# Minibinder design against Neisseria IscX

The target is the FeS assembly protein IscX from Neisseria: MLKNSAIIYLPIFRKTIWQSNFFLIKIITNSPNPIKEHIMKWTDTQRIAEELYDLHGDSIDPKTVRFTQLRDLIMALPEFDDDPTRCGERILEAVQQAWIDEAE

The starting design is a 75-residue minibinder: QFPEYKMTVVKISIALKLIYEENGGPEPALETFREIADMMPNIKEAFAYYMENEPEIFEDMPEDLRKGMLKIANQ

This is the structural model for those sequences.
Amino acid sequence: MLKNSAIIYLPIFRKTIWQSNFFLIKIITNSPNPIKEHIMKWTDTQRIAEELYDLHGDSIDPKTVRFTQLRDLIMALPEFDDDPTRCGERILEAVQQAWIDEAE
Amino acid sequence: QFPEYKMTVVKISIALKLIYEENGGPEPALETFREIADMMPNIKEAFAYYMENEPEIFEDMPEDLRKGMLKIANQ
């Protein structure tokens, strides 16, 4: 049974794959460990927000992102490397607000 | 084992979940994972290790995606 929705999803499919492949390429090339002076930690909230806007600003609305998803998005940033247990609600609130500000 | 790859495994898993969500199913994400596993054997082995030994990393992954990734990682 053919679905007309396949045509509707083509632009979304292609955009997502390009963004994720480029994103994945950066993750892989920084593996196993980014040895750079500019590793982001949880406290680098402004830089984190700038990277999230650059990567996801066209696809994710920071006003509605859930905090569990926001934590995942931060952890997936190629140059991010910090202890996942050190992520607190205040950090996520600061990142979200900074991302909203970047999107204006 | 593979502690230097744990964050890589986490990051790739998150990226594959995003692909899954945008496409409404597992096949584009699994194709992407297969390409990664073919290019990067150490990452493939790390996935096999963490999926067996720390399955909580994959707890919120859609079941059809997780099962397909497990098959690929063990090939």

All structures and effects on binding described here come from computation, not from experiment.

1. With K11I and L18T, predicted binding is far weaker than for the starting design. Both positions lie in the binder's first helix. Lys11 rests against target Ile27 and Ala76 and hydrogen-bonds to the backbone of Leu77, Pro78 and Phe80 in a target loop, while Leu18 meets target Leu73. The mutant cannot be placed reliably. Isoleucine has no amino group to offer the loop, and threonine is shorter and more polar than leucine, so either edit could be responsible.

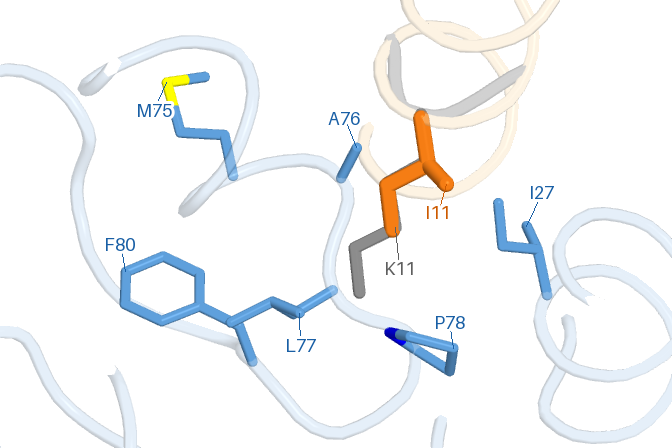
K11I laid onto the earlier pose near target Ile27, Ala76 and Leu77 to Phe80, with the old side chain gray, the new one orange and target residues blue. These views use one predicted model apiece and draw its polar contacts as dashes; the text goes by what most predictions agree on, which may be fewer bonds.

2. The pair I14V and K17W is predicted to impair binding severely. In helix 1, binder Ile14 sits against target Asp72, Met75 and Ala76, and binder Lys17 forms a salt bridge with that same aspartate. Valine shortens the first side chain, and tryptophan replaces the charge of the second with a bulky ring. Both plausibly loosen the hold on this target helix, though the mutant's position is too uncertain to tell.

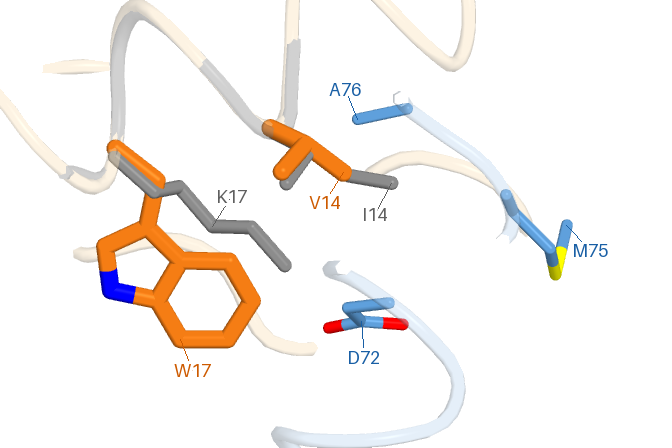
I14V and K17W laid onto the earlier pose beside target Asp72, Met75 and Ala76.

3. K11M with K17E scores far below the starting design. Methionine is about as long as binder Lys11 but cannot donate its hydrogen bonds to the target loop. Glutamate at binder position 17 would face target Asp72 with a like charge, probably turning attraction into repulsion. No dependable pose emerges to distinguish these explanations.

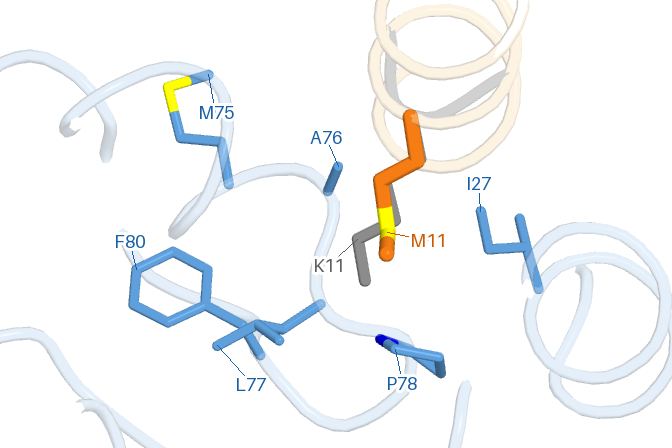
K11M laid onto the earlier pose among target Ile27, Met75, Ala76, Leu77, Pro78 and Phe80.

4. For T8L and I14K, the predicted effect is strongly negative. Binder Thr8, early in helix 1, touches target Ser31 and hydrogen-bonds to it, which a leucine side chain cannot do. Lysine at binder position 14 would be near target Asp72, but would also bring a charge to the nonpolar Met75 and Ala76. The mutant's placement is unreliable, so neither cost is established.

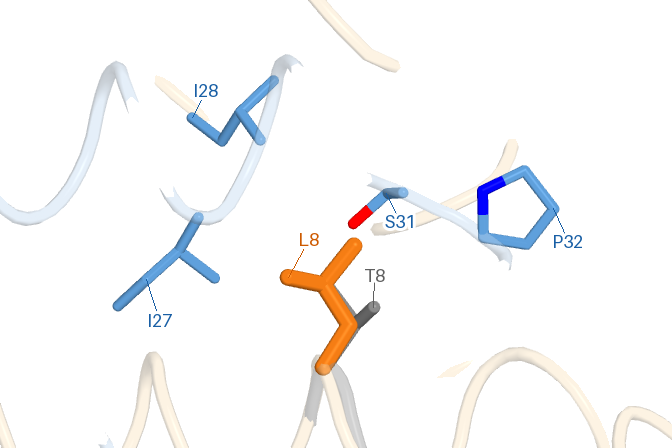
T8L laid onto the earlier pose near target Ile27, Ile28, Ser31 and Pro32.

5. E4Y and E22M together are predicted to weaken binding. These glutamates sit at opposite ends of binder helix 1, with Glu4 against target Pro32 and Glu22 against target Thr16, both loop residues. Making them more hydrophobic leaves the complex without a well-defined arrangement, and the old contacts do not show why. The starting design remains the running best.

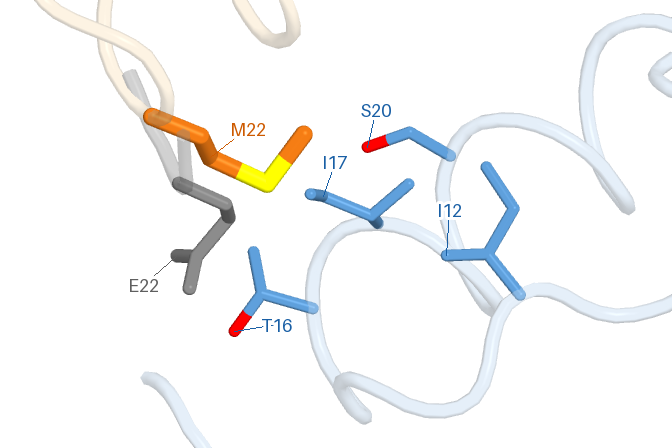
E22M with target Ile12, Thr16, Ile17 and Ser20.

6. Predicted binding is much weaker with T8E and S13A. Binder Ser13 lies in helix 1 but has no consistent contact with the target, so suspicion falls more on the loss of Thr8. Glutamate can accept hydrogen bonds, yet it is charged and may be too long for the close approach to target Ser31. This remains an inference, since the edits come together and the mutant's pose is uncertain.

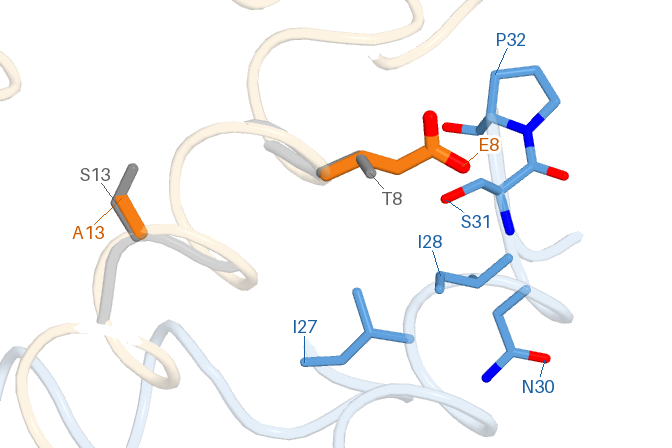
T8E and S13A laid onto the earlier pose near target Ile27, Ile28, Asn30, Ser31 and Pro32.

7. L18Y with M39R is predicted to strengthen binding greatly. Where binder Leu18 met target Leu73, Tyr18 lies against target Trp18, Gln69 and Asp72 and hydrogen-bonds to the aspartate. A ring tipped with a hydroxyl seems well matched to this mixed aromatic and polar patch. In helix 2, binder Met39 had no lasting contact, and Arg39 only grazes target Ile8 and Tyr9. The binder also shifts: its Ile14, Ala15 and Ile19 all reach target Trp18, while its Ile12 and Ala15 leave target Leu24 and its Ile19 leaves target Ser20. Both edits are carried forward in the new running best.

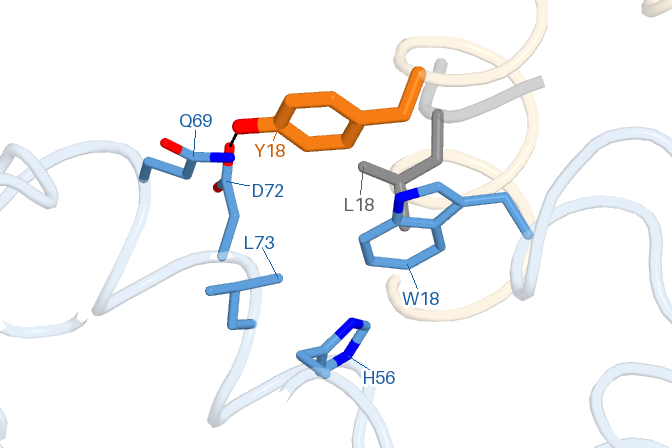
L18Y with target Trp18, His56, Gln69, Asp72 and Leu73.

8. The mutant carrying Y18L and E22Q scores far below the running best. Back as leucine, binder residue 18 gives up the tyrosine's contacts and only brushes target Ser20. Binder Gln22 still touches target Thr16, but hydrogen-bonds to Ser20, whereas Glu22 bonded to Thr16. The pose moves, bringing binder Ile12 onto target Leu24 and Ile27 and taking binder Ile14, Ala15 and Ile19 off target Trp18. This suggests that the tyrosine supports the arrangement around the tryptophan, although E22Q may share the blame.

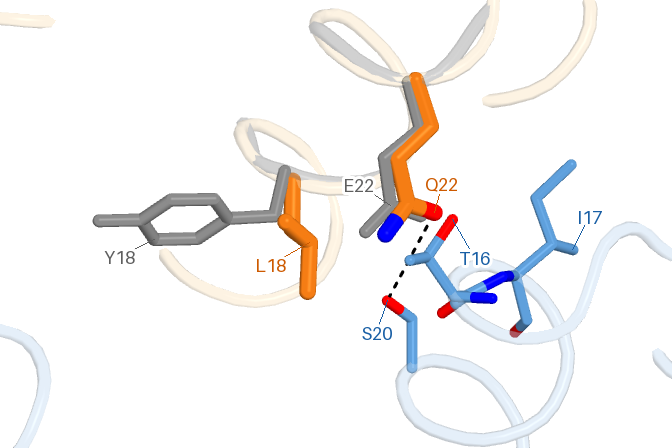
E22Q and Y18L near target Thr16, Ile17 and Ser20, with the old binder laid onto the new pose.

9. K17R and G68A are predicted to improve binding. Binder Arg17 keeps the salt bridge that lysine made with target Asp72, and position 68, in binder helix 4, has no regular target contact as either residue. The contacts therefore do not explain the gain. Arginine's guanidinium may pair better with the carboxylate, or alanine may steady the helix. The running best takes on both edits.

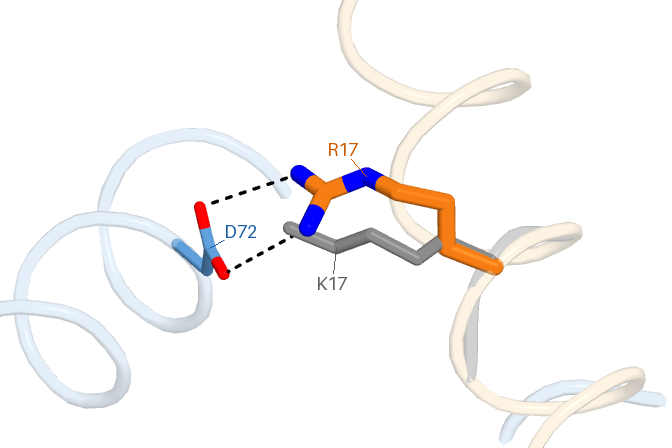
K17R beside target Asp72.

10. The predicted effect of E4R with R39Q is negative. Binder residue 4 stays against target Pro32 despite its reversed charge. In the running best, binder Arg39 lies along target Ala6 and Ile7 and hydrogen-bonds to the Ile7 backbone, whereas the shorter, neutral Gln39 only skims Ala6, Ile7 and Ile8. Losing this hold near the target's N-terminus is the more visible change, but a cost from Arg4 cannot be excluded.

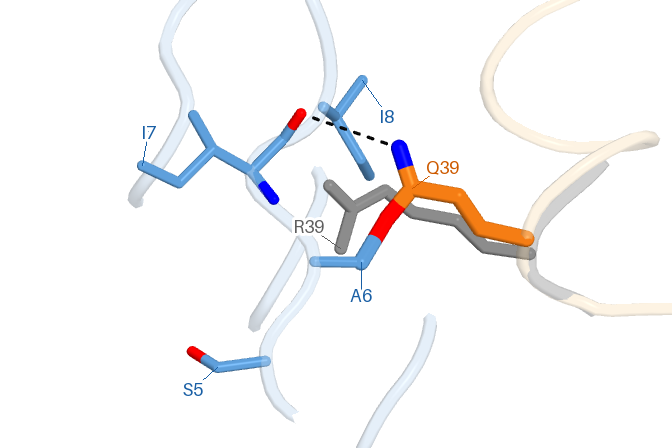
R39Q with target Ser5, Ala6, Ile7 and Ile8.

11. Combining I12S and I19L makes predicted binding far weaker. Both edits are in helix 1. Binder Ile12 touches target Ile27, a contact that the small, polar serine does not maintain. Binder Ile19 rests on target Trp18 and Gln19, while leucine, the same size but differently branched, only glances off target Ile12. As the pose shifts, binder Thr8 loses target Ser31 and binder Lys11 loses its packing with target Pro78. A new contact between binder Met7 and target Asp81 apparently does not compensate.

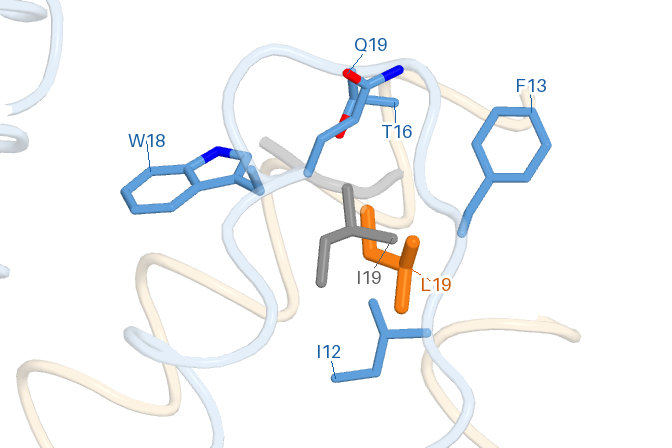
I19L with target Ile12, Phe13, Thr16, Trp18 and Gln19.

12. I12V plus E22V is predicted to impair binding heavily. One carbon shorter than isoleucine, binder Val12 hardly reaches target Ile27. Binder Val22 has no polar side-chain group and loses both the contact and the hydrogen bond with target Thr16. Binder Lys11 rearranges, moving its packing from target Pro78 to Met75 and a backbone hydrogen bond the other way, and binder Ile14 parts from target Ala76. Either shortened side chain could lie behind the decline.

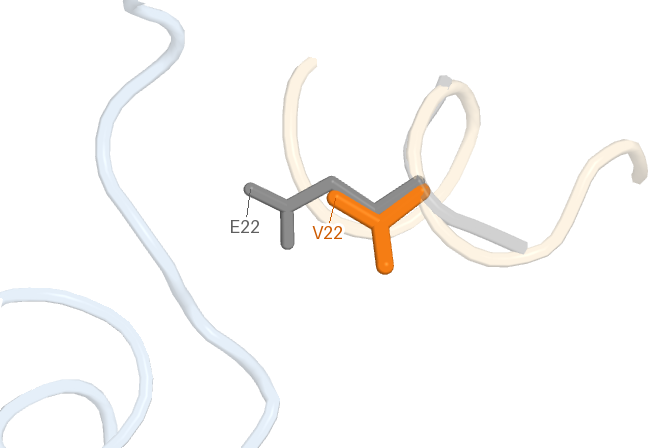
E22V with the old binder laid onto the new pose and no target residue close enough to draw.

13. With R17H and T32Y, the mutant scores well below the running best, a large drop. Histidine is shorter than binder Arg17 and mostly neutral, so it is unlikely to preserve the salt bridge with target Asp72. Binder Thr32, in helix 2, makes only faint contact with target Leu10 and Leu24, and a tyrosine might crowd them. The mutant's pose is too doubtful to check either idea.

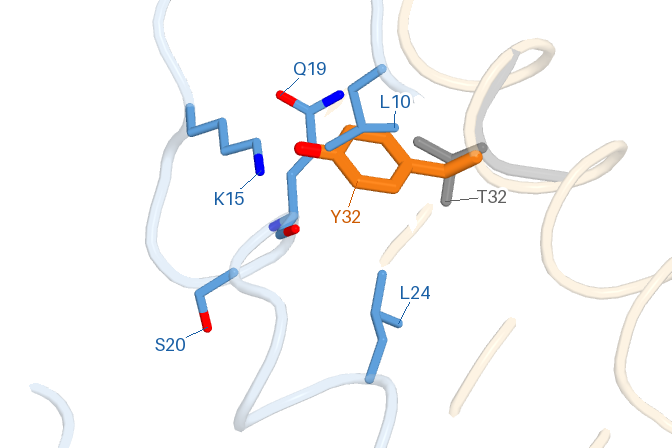
T32Y laid onto the earlier pose near target Leu10, Lys15, Gln19, Ser20 and Leu24.

14. Y18I and I19L are predicted to weaken binding sharply. Binder Tyr18 and Ile19 both lie against target Trp18, with the tyrosine also engaging Gln69 and Asp72 and the isoleucine Gln19. In the mutant the binder shifts, and neither new residue keeps a consistent contact. Both are still hydrophobic, so this patch appears to need particular shapes, and perhaps the hydroxyl, beyond nonpolar bulk.

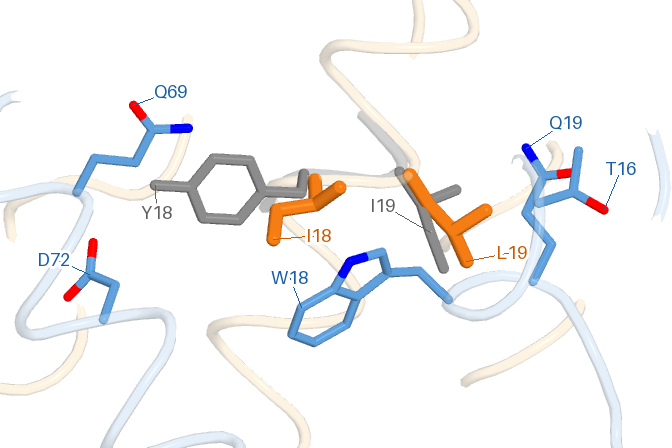
Y18I and I19L with target Thr16, Trp18, Gln19, Gln69 and Asp72.

15. Predicted binding is stronger with V10I and A15V, each of which enlarges a nonpolar side chain in helix 1. Binder Val15 keeps the alanine's contact with target Trp18 and also reaches Leu24, plausibly filling spare room. Binder Ile10 adds a light touch on target Pro84 to the marginal one valine made with Met75. The gain comes even though binder Lys11 no longer rests on target Pro78, nor binder Ile14 on target Trp18. This mutant becomes the running best, with both edits retained.

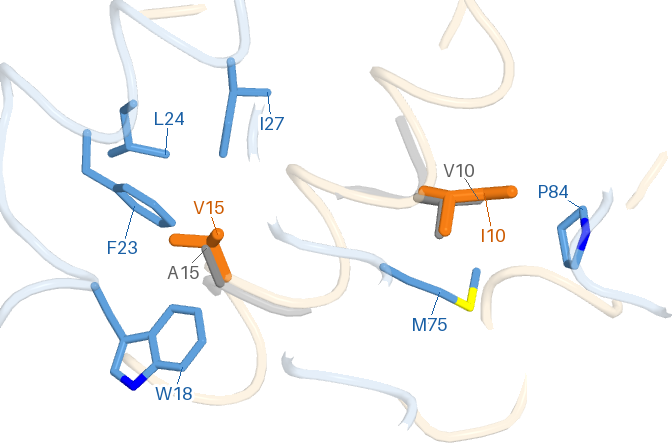
A15V and V10I with target Trp18, Phe23, Leu24, Ile27, Met75 and Pro84.

16. For I12A and I36V, the predicted effect is large and negative. Binder Ile12 now only skirts target Ile27 and Ile28, and alanine has an equally faint contact with Leu24. In helix 2, binder residue 36 still meets target Ile28 as a valine. Elsewhere, binder Thr8 gains target Ile28, but binder Met7 loses target Phe80 and binder Ile14 loses target Met75. The local changes seem small for such a drop, so the isoleucines may also help position helix 1.

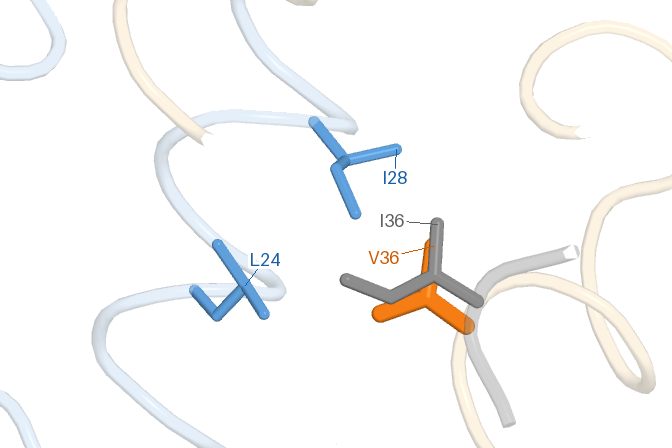
I36V beside target Leu24 and Ile28.

17. I14M together with Y18F scores far below the running best. Phenylalanine keeps the ring of binder Tyr18 but lacks the hydroxyl for the hydrogen bond to target Asp72. Methionine replaces the compact, branched binder Ile14 against target Asp72 and Met75 with a longer, flexible chain. The mutant has no trustworthy pose. The result fits a role for the hydroxyl without isolating it.

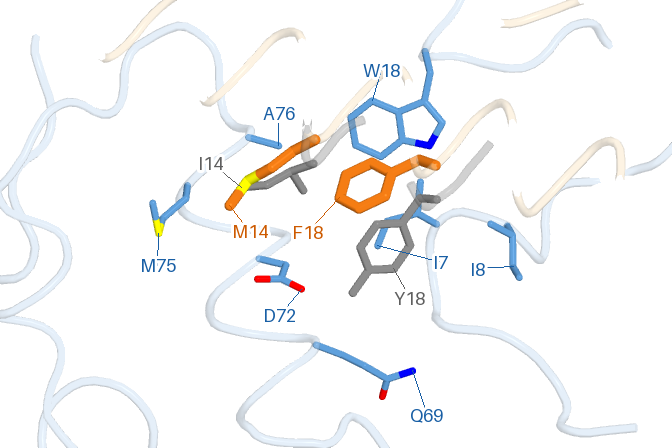
Y18F and I14M with target Trp18, Gln69, Asp72, Met75 and Ala76.

18. T8N and I14S leave predicted binding far weaker. Asparagine is polar like binder Thr8, but its different shape may not reproduce the fit and hydrogen bond at target Ser31. Serine removes most of the nonpolar surface that binder Ile14 presents to target Asp72 and Met75. Where this mutant sits is unresolved, and neither edit is kept.

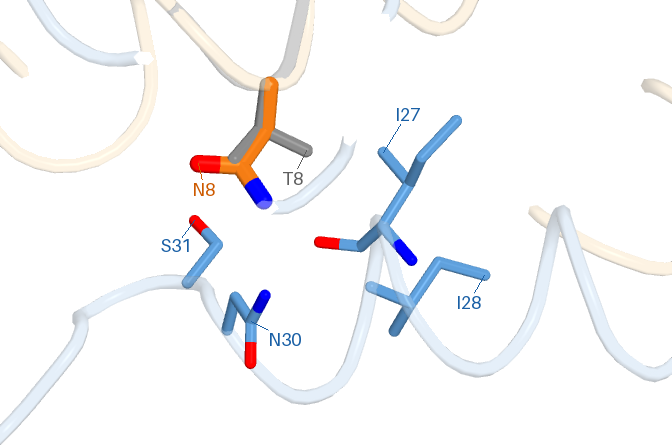
T8N laid onto the earlier pose near target Ile27, Ile28, Asn30 and Ser31.

The best design overall is mutant 15, which carries V10I, A15V, K17R, L18Y, M39R and G68A. Its predicted binding is far stronger than that of the starting design, and its interface is modelled with confidence.

Its sequence is: QFPEYKMTVIKISIVLRYIYEENGGPEPALETFREIADRMPNIKEAFAYYMENEPEIFEDMPEDLRKAMLKIANQ

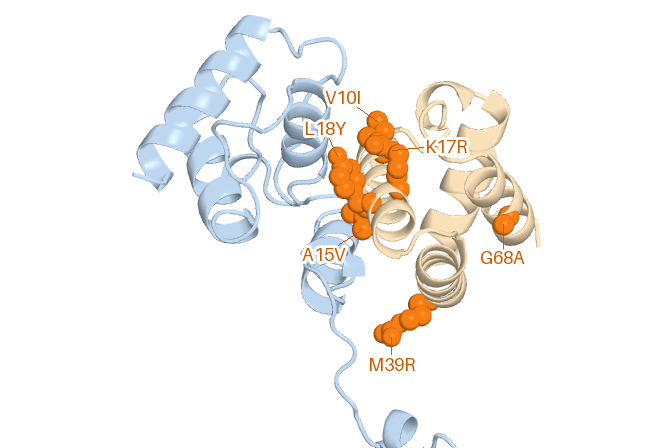
The whole final complex, with the target pale blue, the binder pale orange and the side chains that differ from the start as orange spheres.

Against IscX, the predictions favor an interface carried mainly by binder helix 1. Around target Asp72, they favor a positive charge at binder position 17, with arginine in the best design, and tyrosine at 18, whose ring meets target Trp18 and whose hydroxyl can bond to the aspartate. Branched nonpolar residues suit the neighboring surface: binder Ile14 against target Met75, Val15 against target Trp18 and Leu24, and Ile19 against target Trp18 and Gln19.

The target's loops appear to want polar partners. Binder Thr8 hydrogen-bonds to target Ser31, binder Glu22 to target Thr16, and binder Lys11 to the backbone of target Met75, Leu77 and Phe80. Additional packing comes from binder Glu4 and Tyr5 at target Pro32, Met7 at target Phe80 and Pro84, and Ile36, Met40 and Ile43 around target Ile28. Binder Arg39 is retained, though it is not among the final design's main contacts.

The predictions disfavor removing the charge at binder position 11 or 17, replacing Thr8, Ile14 or Tyr18, shrinking Ile12, swapping Ile19 for leucine, and making position 22 nonpolar. Because every mutant changes two residues, these preferences are inferred from pairs of edits and do not establish the effect of any one alone.